# Mutating a nanobody against an M67 family peptidase

The target, an M67 family peptidase: MRIIFSRLLWEDIRRHSAEGYPEEICGILIGEERGAERRVSRLVRAGNRMEENRRRRYLIEPLELARVERDADARGETLLGFYHSHPDHPPRPSETDLAWAWPFYSYVIQSVVKGEPKEGRCWRLREDGKGFREEEIVVE

The starting nanobody, numbered sequentially along its chain: QVQLVESGGGLVQPGGRLRLSCAASGFTFSLAMMQWYRQSPGTERELVAAISVTGGATDYGDSVKGRFTISRDNAKTTVYLEMNSLKPEDTATYYCSAMYRGKMYWGRGTQVTVSS

Backbone model:
């Protein structure tokens, strides 16, 4: 399984992540899914939730998420998942990320070290809910 | 076809208790995040409680924290809301919702009225 970004969109994730340093930022991945492949066609930057990041209950408020999903559906698009940054931390899911992960979504994590975007990785919740599996990122 | 059917609402006095149930069908319940929302006339729909796919994590709106408890029974495909120490301000239509495969689904709601 793979998630595909244009170079422009991938750089926008990296730019957003760097702009927000040292704060954690997040956004929504929208596009289409065909078989084992997800193709991102646009990003929706979500609100900053820095006061709540220590315990992180949600990446995005469920009602806000529902509004974005409704808009995407009206456009013939699919909500594919999320991206967020890890300031000064590896691009791997935390225990909090695991506890609140939603199935079927791709989770892009962009590491930002001292303001510089580093490696980004993508993850999906395993079907048994007991961890993440890495999803390949393809930039075209 | 996704269906979410709420029950257990009603009229109760302040300080009282209610237990809401939401029976779910038409999707793989064990792969859905489940939630309760509420709405009073003239207000926006607000989050009451959420429970993760596995049931290992829960969250609550600030006004109900400590008084309400969300739980799920995957074998019965049912989510619950235990409501204690009810206040007049808890009067609202309560909606069950499911986030499943990138879509959010809603029930029709059940009325809870807290009044003397």
């Amino acid at each position: 399984m793979r998630i595909i970004f244009s170079r422009l969109l991938w750089e926008d994730i990296r730019r957003h992540s760097a702009e927000g340093y040292p704060e954690e930022i997040c956004g929504i991945l929208i596009g289409e899914e065909r078989g084992a492949e997800r193709r991102v066609s646009r990003l929706v930057r979500a609100g900053n939730r820095m006061e709540e990041n220590r315990r992180r209950r949600y990446l995005i408020e469920p009602l806000e998420l529902a509004r974005v999903e409704r808009d995407a559906d009206a456009r013939g698009e699919t909500l594919l998942g999320f991206y967020h940054s890890h300031p000064d931390h590896p691009p791997r899911p935390s225990e909090t990320d695991l506890a609140w992960a939603w199935p079927f979504y791709s989770y892009v994590i962009q590491s930002v070290v001292k303001g510089e975007p580093k490696e980004g990785r993508c993850w999906r919740l395993r079907e048994d809910g007991k961890g993440f599996r890495e999803e390949e990122i393809v930039v075209e | 076809q996704v269906q979410l059917v709420e029950s257990g609402g009603g009229l109760v006095q302040p300080g009282g208790r209610l237990r809401l149930s939401c029976a779910a069908s038409g999707f793989t319940f064990s792969l859905a995040m489940m939630q309760w929302y509420r709405q009073s006339p003239g207000t926006e729909r607000e989050l009451v409680a959420a429970i993760s796919v596995t049931g290992g994590a829960t969250d609550y709106g600030d006004s109900v924290k400590g008084r309400f408890t969300i739980s799920r029974d995957n074998a019965k495909t049912t989510v619950y809301l235990e409501m204690n120490s009810l206040k007049p301000e808890d009067t609202a239509t309560y909606y069950c919702s499911a986030m499943y495969r990138g879509k959010m689904y809603w029930g029709r709601g059940t009325q809870v009225t807290v009044s003397s």

Every structure and binding outcome here is computed rather than measured.

## Design 1: V53I, D59R and K103R

In the starting binder, our first baseline, Val53 rests on target Pro103, Asp59 pairs with target Arg57 and touches Trp100, and Lys103 lies against target Glu69. Introducing V53I, D59R and K103R keeps predicted affinity about the same, so the baseline stands.

Arg59 switches its salt bridge to target Glu61, Arg103 adds one to target Asp73, and Ile53 only grazes target Pro103 and Leu125. Gains and losses may cancel.

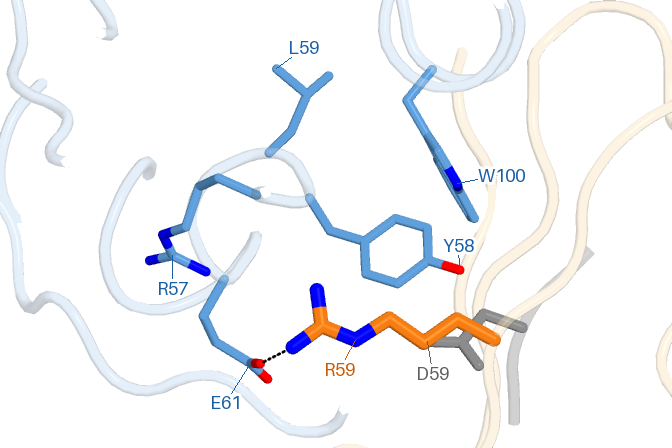
D59R near target Arg57, Glu61 and Trp100, with the old side chain gray, the new one orange and target residues blue. Here and below, any dashes link polar atoms that lie close in one sampled model; the discussion ignores those that don't recur across predictions.

## Design 2: T54V and G102K

Binder Thr54 in CDR2 skims target Gly129, while Gly102 in CDR3 scarcely reaches target Glu69, Leu79 and Tyr105. Predicted binding under T54V and G102K is improved, and both join the baseline.

Val54 packs against target Leu125 and Gly129. Lys102 forms a salt bridge with target Glu33, hydrogen-bonds to the Leu79 backbone and lies along Phe104 and Tyr105, although the target's positive Arg38 is close. Lysine's hydrocarbon stem and charged tip plausibly suit this mixed surface, but either mutation could supply the gain.

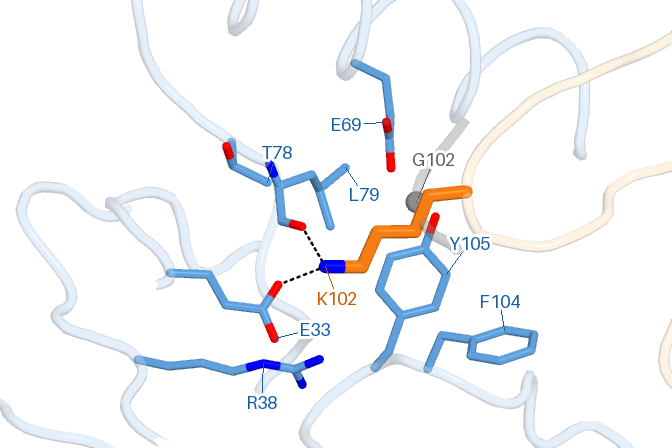
G102K among target Glu33, Arg38, Leu79, Phe104 and Tyr105.

## Design 3: V54I and M99N

Binder Val54 touches target Leu125 and Gly129, and Met99 in CDR3 spans target Pro62, Leu65 and Trp102. As a result of V54I and M99N, predicted affinity holds, and neither is kept.

Ile54 trades target Leu125 for Leu98, and Asn99 retains only target Trp102. New contacts from binder Leu31 and Asp59 may offset the lost packing.

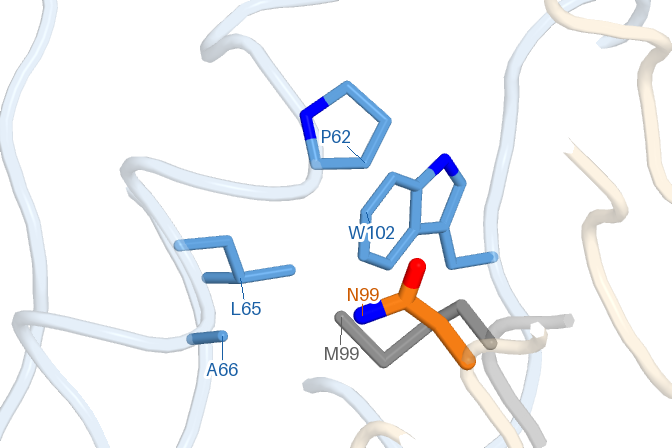
M99N beside target Pro62, Leu65 and Trp102.

## Design 4: L31R and K102G

Binder Leu31 in CDR1 brushes target Pro103 and Glu127, while Lys102 engages target Glu33, Leu79, Phe104 and Tyr105. L31R and K102G are predicted to destabilize the complex and are dropped.

The binder cannot be placed reliably, so there are no new contacts to read. Losing the lysine's interactions is a plausible cause, though Arg31 may contribute.

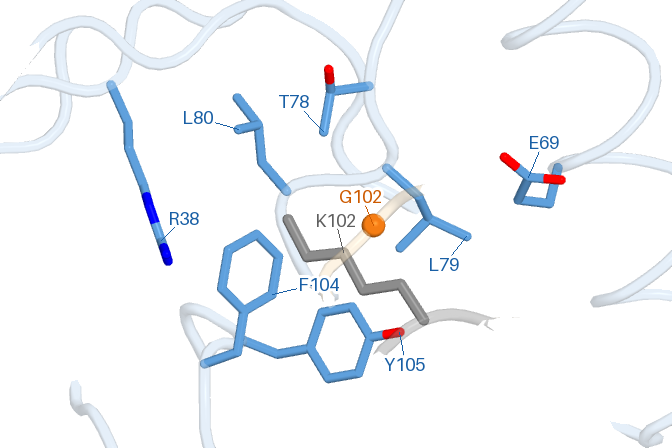
K102G with target Arg38, Leu79, Phe104 and Tyr105.

## Design 5: L31M, S52F and R101E

Binder Leu31 lightly touches target Pro103 and Glu127. Ser52 in CDR2 hydrogen-bonds to the target's Ala99 backbone and meets Trp100, and Arg101 in CDR3 leans on target Phe104. Introducing L31M, S52F and R101E raises predicted affinity, giving a new baseline.

Met31 settles on target Pro103, Phe52 contacts target Trp100 and Trp102, and Glu101 stays on target Phe104. An aromatic ring against tryptophans may outweigh the lost hydrogen bond, but this design cannot separate the mutations' effects.

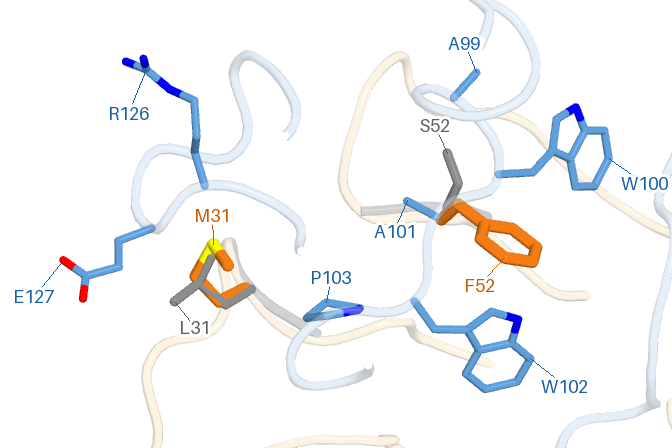
S52F and L31M near target Trp100, Trp102 and Pro103.

## Design 6: M33V

Binder Met33 in CDR1 sits against target Pro62 and Trp102. Under M33V, predicted binding is greatly improved, and valine enters the baseline.

Val33 touches only target Trp102, but binder Leu47 now reaches target Pro62, and binder Lys102 gains a hydrogen bond to target Thr78. The compact side chain probably lets the surrounding surfaces fit together better. A residue can lose a contact while the interface benefits.

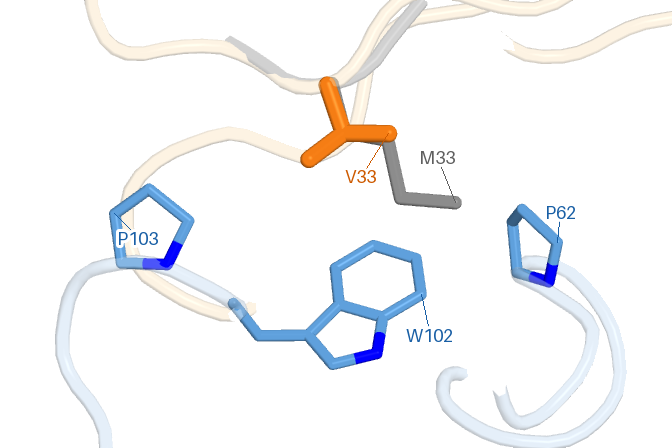
M33V beside target Pro62, Trp102 and Pro103.

## Design 7: V54R

Binder Val54 now rests against target Leu98 and Leu125. As a result of V54R, predicted affinity decreases, so valine stays.

Arg54 keeps target Leu98 and forms a salt bridge with Glu95, but loses Leu125. The ion pair probably fails to repay the cost of putting a charge on a hydrophobic patch.

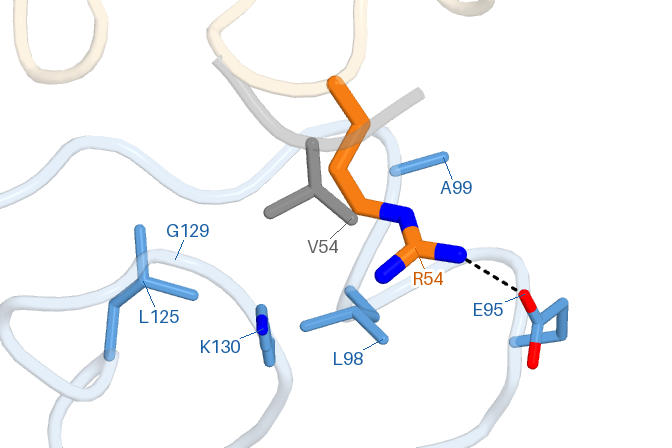
V54R near target Glu95, Leu98 and Leu125.

## Design 8: F52M and M99I

Binder Phe52 covers target Trp100, Ala101 and Trp102, while Met99 meets target Pro62, Leu65, Ala66 and Trp102. F52M and M99I leave the complex's predicted stability essentially unchanged and are not adopted.

Met52 keeps both tryptophans and reaches target Leu59, while Ile99 retains target Pro62 and Trp102. Hydrophobic bulk may therefore matter more than aromaticity at binder position 52.

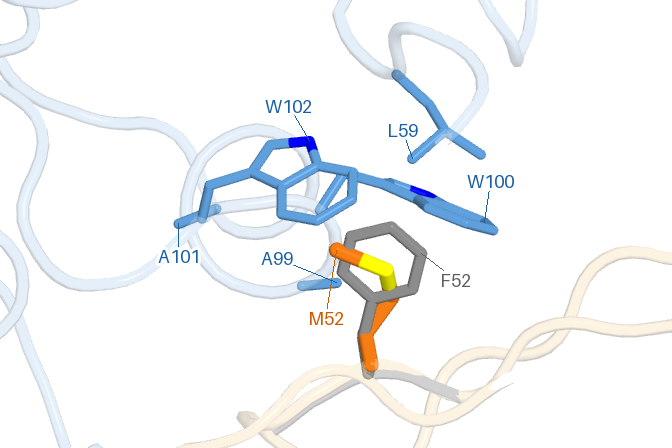
F52M with target Leu59, Trp100 and Trp102.

## Design 9: A57K

Binder Ala57 in CDR2 touches target Ala99 and Trp100. Introducing A57K keeps predicted affinity level, and the baseline retains alanine.

Lys57 has the same partners and finds no salt bridge, suggesting that its charge points into solvent.

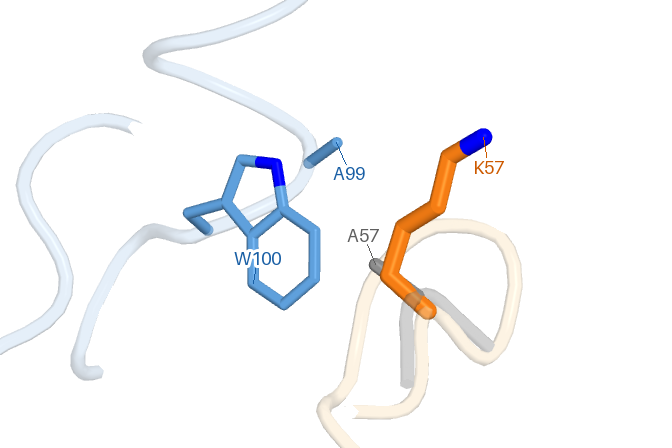
A57K beside target Ala99 and Trp100.

## Design 10: M31T and E101R

Binder Met31 lies across target Pro103, Phe104 and Glu127, and binder Glu101 also touches Phe104. Predicted binding under M31T and E101R is impaired, so both are discarded.

Arg101 adds a salt bridge to target Glu127, but the shorter Thr31 hardly reaches methionine's former partners. Lost packing may outweigh the new ion pair, though neither mutation is tested alone.

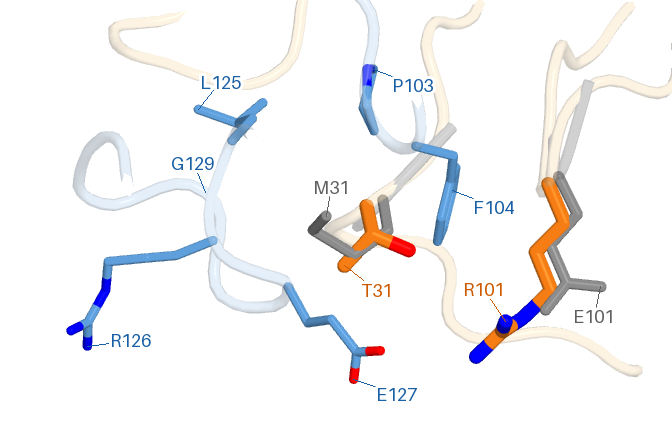
M31T and E101R near target Pro103, Phe104 and Glu127.

## Design 11: Q35I and K102W

Binder Gln35 in CDR1 touches target Pro62. Binder Lys102 makes polar contacts with target Glu33, Thr78 and Leu79 and lies against Glu69, Phe104 and Tyr105. Q35I and K102W strongly destabilize the modelled complex, and the baseline stands.

Ile35 still meets target Pro62. Binder Trp102 keeps target Phe104 and Tyr105 but none of the polar bonds. In the framework, Tyr37 loses its hydrogen bond to target Leu63, and Leu47 leaves target Glu61 and Pro62. Losing the lysine's network is a likely cause, although Q35I may share responsibility.

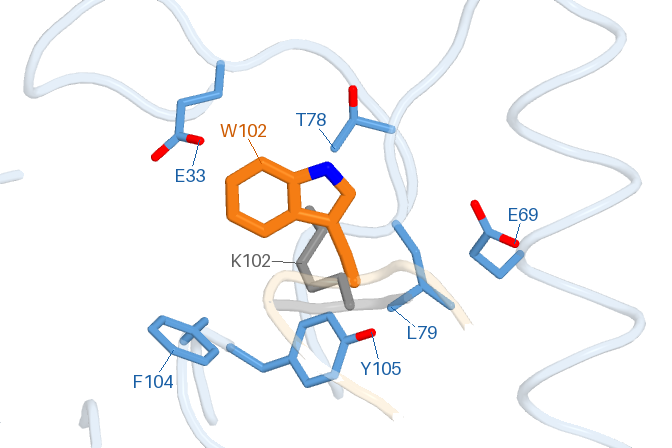
K102W among target Glu33, Thr78, Leu79, Phe104 and Tyr105.

## Design 12: A57V

Binder Ala57 borders target Ala99 and Trp100. With A57V, predicted affinity holds, and the mutation is not carried forward.

Valine, like lysine, keeps the same contacts, so extra bulk here appears tolerated but unrewarded.

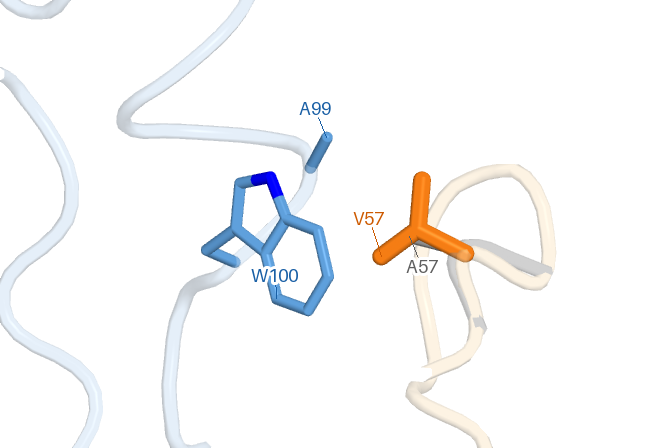
A57V beside target Ala99 and Trp100.

## Design 13: Y100V

Binder Tyr100 in CDR3 rests against target Phe104. Introducing Y100V lowers predicted affinity, so tyrosine remains.

Val100 makes no consistent contact with the target, probably because it is too short to reach that ring.

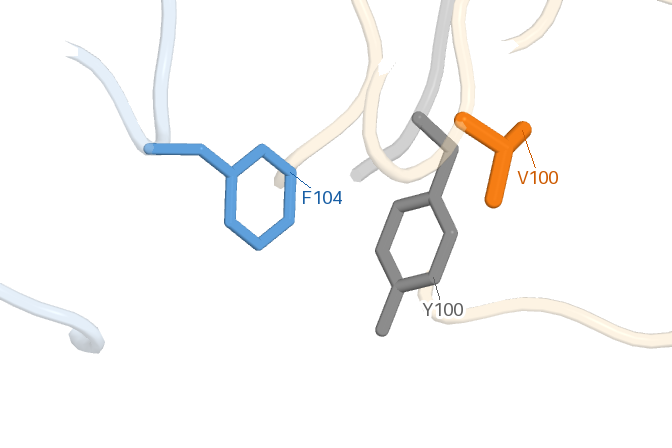
Y100V with target Phe104.

## Design 14: Y100F

Y100F removes only the hydroxyl from binder Tyr100, the neighbor of target Phe104. Predicted binding is preserved, and the baseline is unchanged.

Phe100 maintains the contact. Together with the valine result, this suggests that the ring matters and the hydroxyl is dispensable.

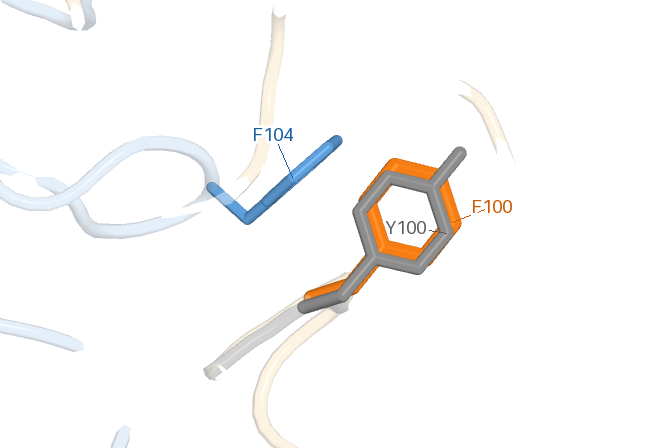
Y100F with target Phe104.

## Design 15: M31T and M104E

Binder Met31 contacts target Pro103, Phe104 and Glu127, while Met104 in CDR3 lies on a target helix at Pro62, Leu63 and Ala66. As a result of M31T and M104E, predicted affinity decreases sharply, and neither is kept.

Thr31 again makes only glancing contact. Glu104 exchanges hydrophobic packing for a salt bridge with target Arg70, while binder Leu47 and Trp106 lose target Glu61 and Leu63, respectively. Design 10 shares M31T and suffers less, which points toward M104E without isolating it.

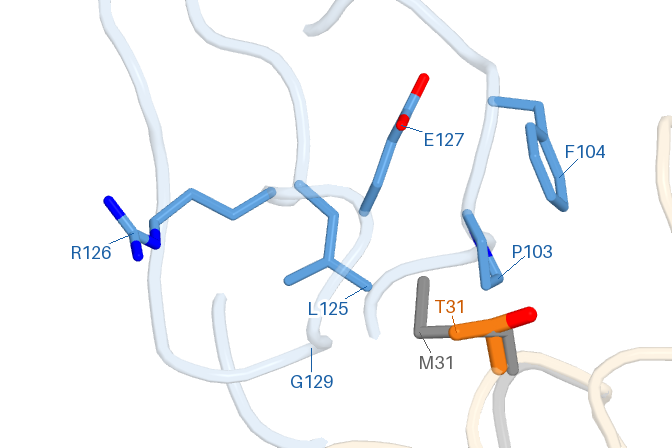
M31T near target Pro103, Phe104 and Glu127.

## The resulting nanobody: L31M, M33V, S52F, T54V, R101E and G102K

Design 6 is the best overall, with predicted binding far better than the starting nanobody's.

Its sequence: QVQLVESGGGLVQPGGRLRLSCAASGFTFSMAVMQWYRQSPGTERELVAAIFVVGGATDYGDSVKGRFTISRDNAKTTVYLEMNSLKPEDTATYYCSAMYEKKMYWGRGTQVTVSS

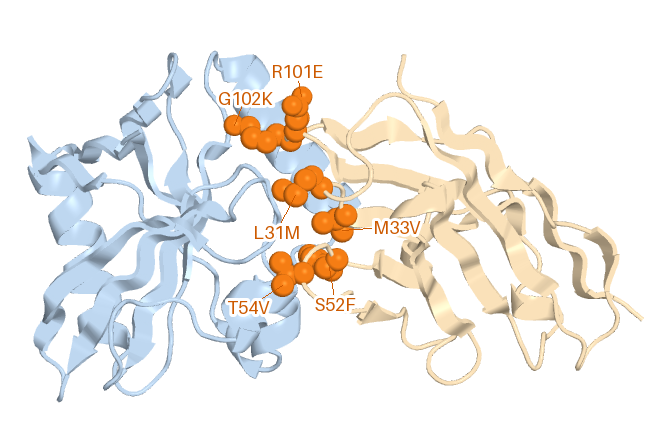
The final complex, with the target pale blue, the binder pale orange and side chains that differ from the start as orange spheres.

## What this target wants from a binder

The predictions favor hydrophobic coverage of the target from Trp100 to Phe104: a compact valine at binder position 33, the clearest single gain, and an aromatic ring at 100. Combined mutations also support methionine at 31 and phenylalanine or methionine at 52. A branched hydrophobic residue at 54 suits the nearby target leucines.

The target helix around Pro62 and Leu63 is held by binder Gln35, Tyr37, Leu47, Met99, Met104 and Trp106. Binder Lys102 appears to provide a polar anchor at target Glu33, Thr78 and Leu79. Binder position 57 tolerates variety, as 99 seems to.

The predictions disfavor arginine at binder position 54 and valine at 100, along with designs that shorten Met31, replace Lys102 or put glutamate at 104. Above all, they argue against giving up hydrophobic packing to gain a salt bridge.